Biochemist: The target is a helix-turn-helix domain-containing protein from Ammonifex.

Target sequence: MALPEMLTVREVAKLLRIPVRSAFEHCRAGRIPCVRIGRTVRVPKRKLLEKLGLREEDLRPGEPARWSE

Starting minibinder: SPEEEESIFWFNQYVDASMELLVDELKQGKSVDEVLDKIPDIVDEGIDLMGKSKRIKRNKKKIIRNYKKKLKKRAKEVKKEQEQ

Here is the predicted structure of the unmutated complex.
Amino acid sequence: MALPEMLTVREVAKLLRIPVRSAFEHCRAGRIPCVRIGRTVRVPKRKLLEKLGLREEDLRPGEPARWSE
Amino acid sequence: SPEEEESIFWFNQYVDASMELLVDELKQGKSVDEVLDKIPDIVDEGIDLMGKSKRIKRNKKKIIRNYKKKLKKRAKEVKKEQEQ
Repeated sequence: MALPEMLTVREVAKLLRIPVRSAFEHCRAGRIPCVRIGRTVRVPKRKLLEKLGLREEDLRPGEPARWSE
Repeated sequence: SPEEEESIFWFNQYVDASMELLVDELKQGKSVDEVLDKIPDIVDEGIDLMGKSKRIKRNKKKIIRNYKKKLKKRAKEVKKEQEQ
């Protein structure tokens, strides 16, 4: 399933497998790129991937186990 | 100050997101009292992680009380949704 172009901070935490508190700390510090849209914060997918040096497929749930199914 | 306003903004973002995690726990069957008991620690984490604010610190008890009230209201909504 394709990821949305604009991610919530909770979604980023899930994708990176870090605690939600850590994701918010990184966003506030500027280590995760984020933008304010009204009263909310979103993480642009493309900027996240660029900052981390990743492709979208690198964020899919990992697996050797999924391969065996 | 602009720095305190920024801390308050991020505090609210962090605590609001954490409240939605508590709603998920309610949907998974945790009692209202169990999730309410986590709110003081979540507020403390928000203060520590998102930048200190004298206004938030002075009003900590009121803030916790307001979030507890909000979560109680959400718990009633979750119960109604699950009875459909």

Structural biologist: Every structure and change in binding here is a computed prediction, not a measurement.

Biochemist: The first round makes L21E+K27R in the binder. What do those residues touch?

Structural biologist: Leu21, in the first helix, lies against target Arg10 and Val20, while Lys27 has no lasting contact. Predicted affinity increases, and both edits are kept. Glu21 still meets Val20 and forms a salt bridge with Arg10, whereas Arg27 stays off the target. The new charge pair is the likelier cause, though neither edit is tested alone.

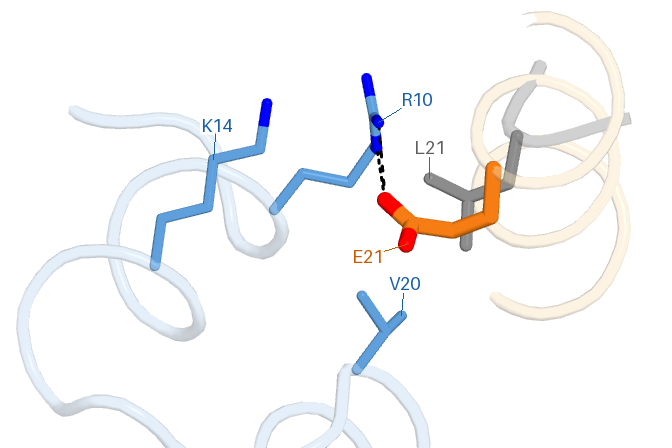
L21E beside target Arg10, Lys14 and Val20, with the old side chain gray, the new one orange and target residues blue. Dashes in these pictures mark polar contacts in a single prediction; the description keeps to bonds found in a majority of the models.

Biochemist: What about A17Y on that design?

Structural biologist: Ala17 sits against target Arg10 and Phe24. The calculation disfavors the edit, so alanine stays. Tyrosine also reaches target Val20, but binder Glu21 loses its salt bridge, suggesting that the ring crowds the arrangement around Arg10.

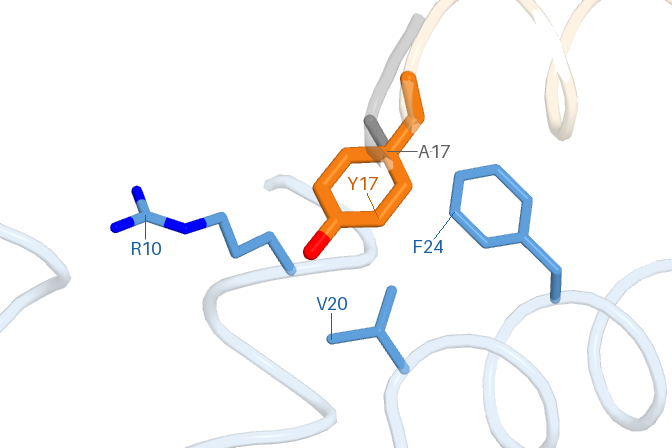
A17Y with target Arg10, Val20 and Phe24.

Biochemist: How does F9E fare?

Structural biologist: Phe9 covers target Arg36, Arg39, Thr40 and Val41. The predicted effect is negative, and the edit is dropped. Glutamate pairs with Arg36 and otherwise touches only Arg39. A salt bridge apparently cannot replace nonpolar cover on these strands and their connecting loop.

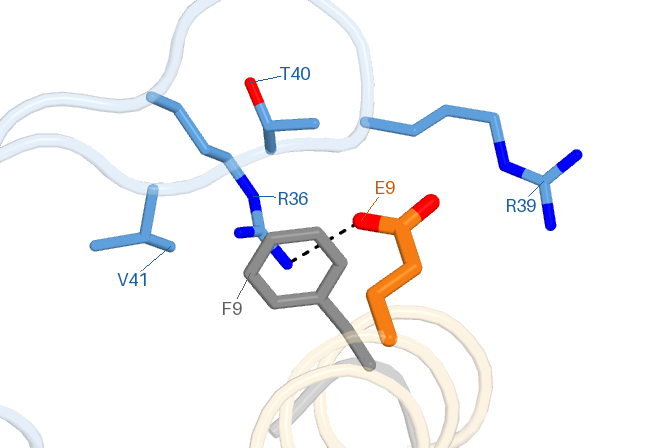
F9E with target Arg36, Arg39, Thr40 and Val41.

Biochemist: And E6D?

Structural biologist: Glu6 forms a salt bridge with target Arg36. Predicted affinity is about unchanged, so glutamate remains. The shorter aspartate pairs with target Arg28 as well as Arg36, but perhaps the cost of shedding water offsets the extra attraction.

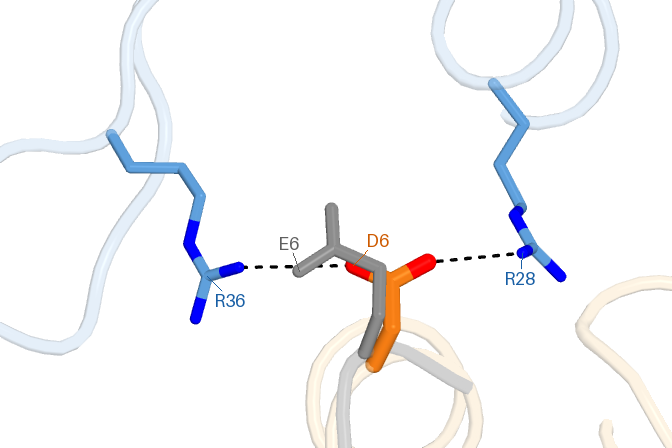
E6D with target Arg28 and Arg36.

Biochemist: What happens with F9W+E21D?

Structural biologist: Phe9 rests on the target patch around Arg36 and Val41, and Glu21 meets target Arg10 and Val20. Predicted affinity decreases, and neither edit is kept. Tryptophan stays on the patch but leaves target Arg39, while aspartate retains the salt bridge but loses Val20. Binder Gln13 also parts from target Val41. Either the larger ring or the shorter acid could be responsible.

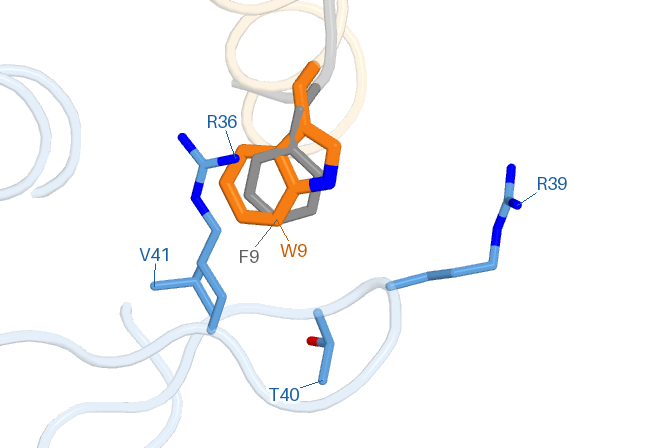
F9W with target Arg36, Arg39, Thr40 and Val41.

Biochemist: And E6R+E21N?

Structural biologist: Glu6 pairs with target Arg36, and Glu21 with target Arg10. The combination is disfavored by the calculation and set aside. Arg6 hydrogen-bonds to the backbone of target Arg28 but brings like charges together, and Asn21 offers Arg10 a hydrogen bond in place of a salt bridge. Both plausibly make a poorer match for this positively charged surface.

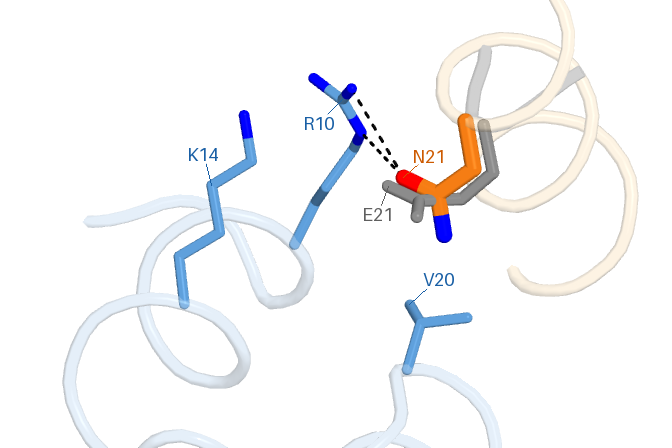
E21N with target Arg10, Lys14 and Val20.

Biochemist: What does Q13A do?

Structural biologist: Gln13 touches target Phe24, Thr40 and Val41 and hydrogen-bonds to the backbone of Arg39. The predicted effect is positive, making this the best design so far. Alanine only grazes Phe24, Arg39 and Val41, so contacts do not explain the gain. It may help by stabilizing the helix and sparing the cost of burying a polar amide.

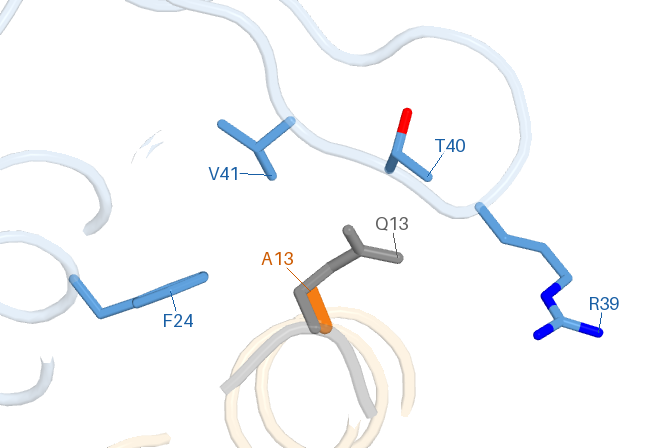
Q13A with target Phe24, Arg39, Thr40 and Val41.

Biochemist: From there, what about A13V+E20D?

Structural biologist: Ala13 has just those glancing contacts, and Glu20 lies along target Arg10. Predicted affinity decreases sharply, so both edits are discarded. Valine meets target Phe24 and Thr40, while Asp20 scarcely reaches Arg10. Beta-branched valine and aspartate are both poorer helix formers than the residues they replace, which may matter, but their effects cannot be separated.

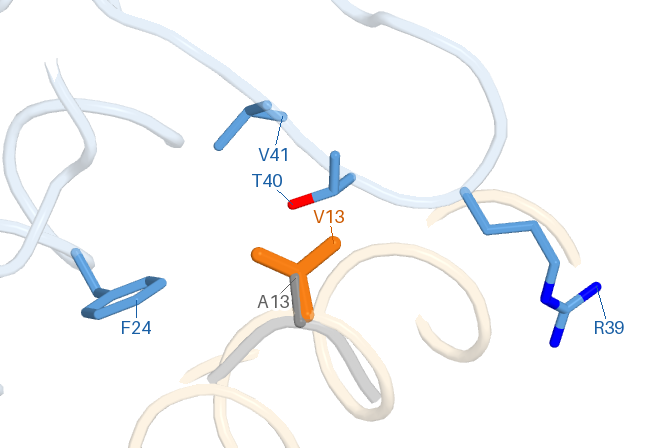
A13V with target Phe24, Arg39, Thr40 and Val41.

Biochemist: And A13L alone?

Structural biologist: Again, Ala13 only skims target Phe24, Arg39 and Val41. The predicted effect is roughly neutral, and alanine stays. Leucine settles against target Phe24, Thr40 and Val41, so there is room for a larger side chain. Being nonpolar and comfortable in a helix may count for more here than size.

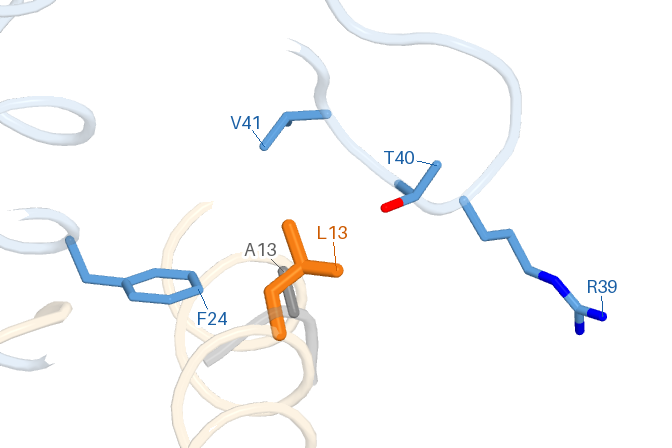
A13L with target Phe24, Arg39, Thr40 and Val41.

Biochemist: How about M50Q?

Structural biologist: Met50, in a binder loop, leans on target Phe24 and Glu25. The calculation disfavors the edit, and methionine is retained. Glutamine merely brushes target Arg28, and binder Glu21 slips off target Val20. An amide is probably a poorer partner for the Phe24 ring than methionine's flexible, nonpolar chain.

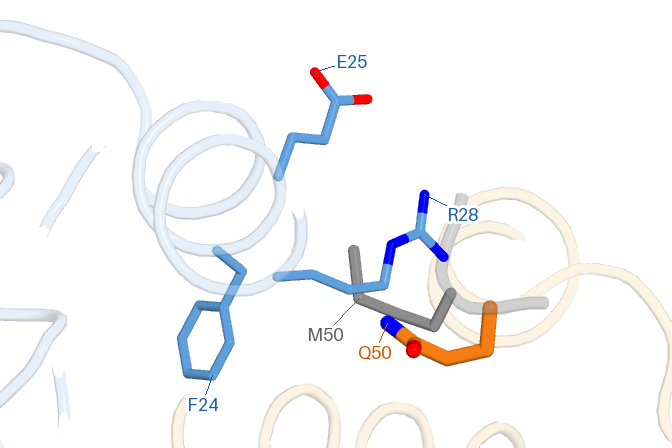
M50Q with target Phe24, Glu25 and Arg28.

Biochemist: What comes of W10Q?

Structural biologist: Trp10 nestles among target Phe24, Cys27, Arg28, Cys34 and Val41. The predicted effect is strongly negative, so tryptophan stays. Glutamine keeps only a faint contact with Val41. It likely leaves bare a largely hydrophobic site between the target's helix and strand.

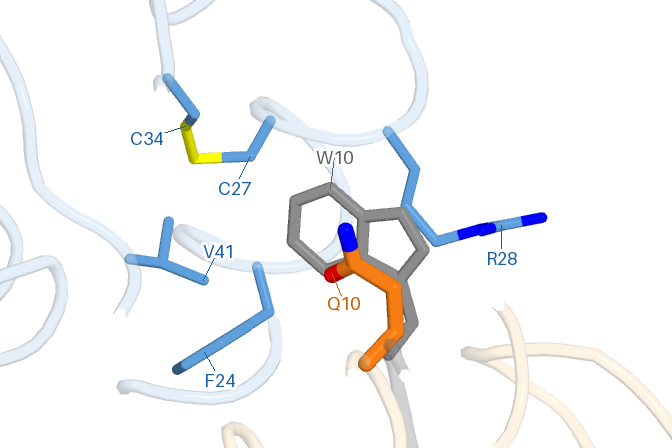
W10Q with target Phe24, Cys27, Arg28, Cys34 and Val41.

Biochemist: And the round with F9L+E45R?

Structural biologist: Phe9 now contacts target Arg36, Arg39 and Val41, while Glu45, in the binder's second helix, just reaches target Arg21. Predicted affinity decreases, and the pair is dropped. Leucine loses Val41, and Arg45 lies against the like-charged Arg21. Binder Glu21 also loses its salt bridge to target Arg10. The poorer charge match could explain this, though leucine may contribute.

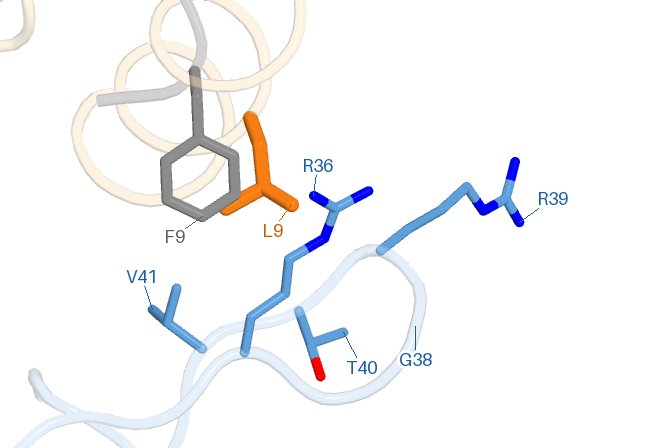
F9L with target Arg36, Gly38, Arg39, Thr40 and Val41.

Biochemist: What about W10I?

Structural biologist: Trp10 occupies that same site, lined by target Phe24, Cys27, Arg28, Cys34 and Val41. The edit is heavily disfavored by the calculation and is not kept. Isoleucine makes only marginal contact with Arg28, and binder Met50 leaves Phe24. Hydrophobicity alone seems insufficient without the reach and broad face of the indole ring.

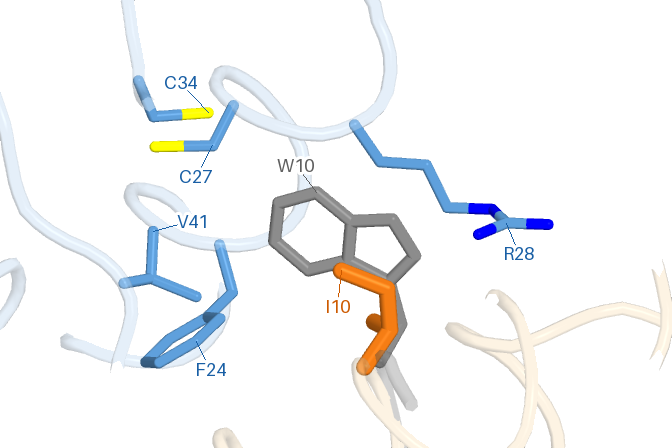
W10I with target Phe24, Cys27, Arg28, Cys34 and Val41.

Biochemist: How does E6W come out?

Structural biologist: Glu6 still pairs with target Arg36. Predicted affinity hardly moves, and the best design so far stands. Tryptophan gives up the salt bridge and only grazes target Arg28, while binder Ser7 gains a hydrogen bond to that arginine and binder Phe9 reaches target Thr40. Either the bridge is worth little or these gains compensate.

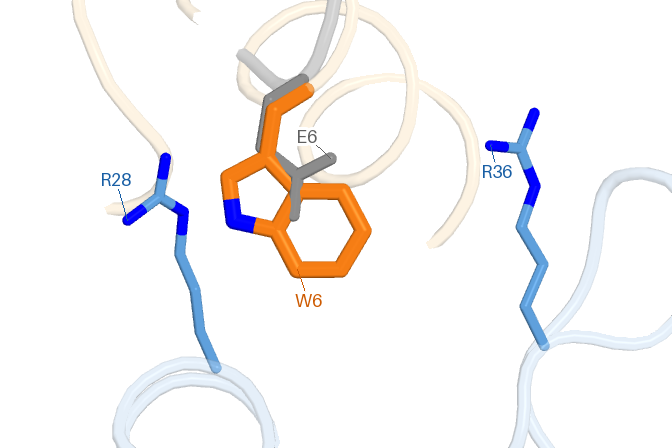
E6W with target Arg28 and Arg36.

Biochemist: And F9K+L49Q?

Structural biologist: Phe9 lies over target Arg36, Arg39 and Val41, and Leu49, in the second helix, over target Arg21 and Glu25. Predicted affinity decreases steeply, so neither edit carries forward. Lysine puts a positive charge against Arg36, and glutamine retains only a light touch on Glu25. Repulsion and lost nonpolar contact probably both contribute.

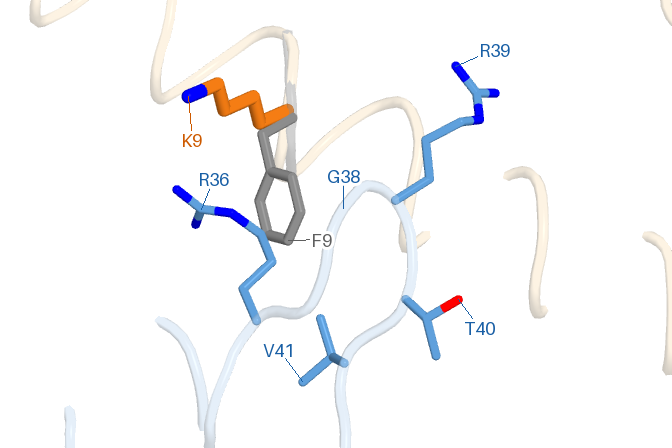
F9K with target Arg36, Gly38, Arg39, Thr40 and Val41.

Biochemist: What does D24G change?

Structural biologist: Binder Asp24 makes a salt bridge with target Arg10. The predicted effect is negative, and aspartate remains. Glycine has no stable contact, binder Glu20 leaves Arg10, and binder Glu21 leaves target Val20. Besides removing a charge, glycine may loosen this stretch of helix.

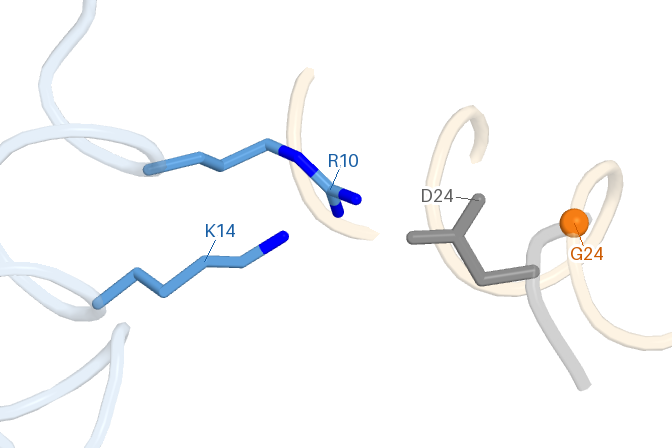
D24G with target Arg10 and Lys14.

Biochemist: What about E6N+F9I?

Structural biologist: Glu6 pairs with target Arg36, and Phe9 touches target Arg36, Arg39 and Val41. The combination is favored by the calculation, and both edits are kept. Asn6 hydrogen-bonds to Arg36, while Ile9 rests only on Arg39. Elsewhere, binder Ala13 closes onto target Phe24 and binder Met50 onto target Arg28. The edited residues' own contacts do not explain the gain. The binder may seat better overall, but neither edit can take the credit alone.

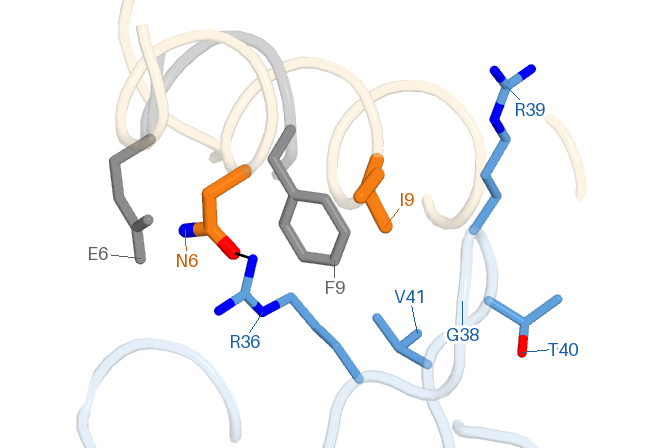
E6N+F9I with target Arg36, Gly38, Arg39, Thr40 and Val41.

Biochemist: Which design is best overall?

Structural biologist: The one carrying E6N+F9I+Q13A+L21E+K27R. The calculation strongly favors it over the start, and its interface is predicted with confidence.

Final minibinder: SPEEENSIIWFNAYVDASMEELVDELRQGKSVDEVLDKIPDIVDEGIDLMGKSKRIKRNKKKIIRNYKKKLKKRAKEVKKEQEQ

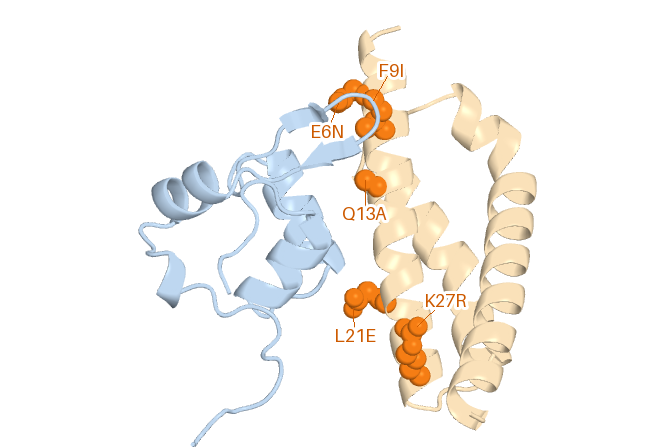
The final complex, with the target pale blue, the binder pale orange and side chains that differ from the start as orange spheres.

Biochemist: So what does this target want from a binder?

Structural biologist: The predictions favor a nonpolar center anchored by binder Trp10, against target Phe24, Cys27, Cys34 and Val41. Binder Ala13, Tyr14, Ala17 and Met50 gather around Phe24, and binder Leu49 covers target Arg21 and Glu25, although Tyr14 is never edited and Leu49 never alone. Position 13 accepts alanine or leucine, 17 prefers alanine to tyrosine, and 50 prefers methionine to glutamine.

Beside that center, they favor acids, with binder Glu21 and Asp24 facing target Arg10 and Asp24 also reaching target Lys14. Binder position 6 tolerates varied side chains, and the best combination seen puts asparagine there with isoleucine at 9.

They argue most clearly against shrinking binder Trp10, and also against glutamate at 9 or glycine at 24. On the less certain evidence of paired edits, they discourage valine at 13, shorter acids at 20 and 21, and positive charges next to the target's arginines.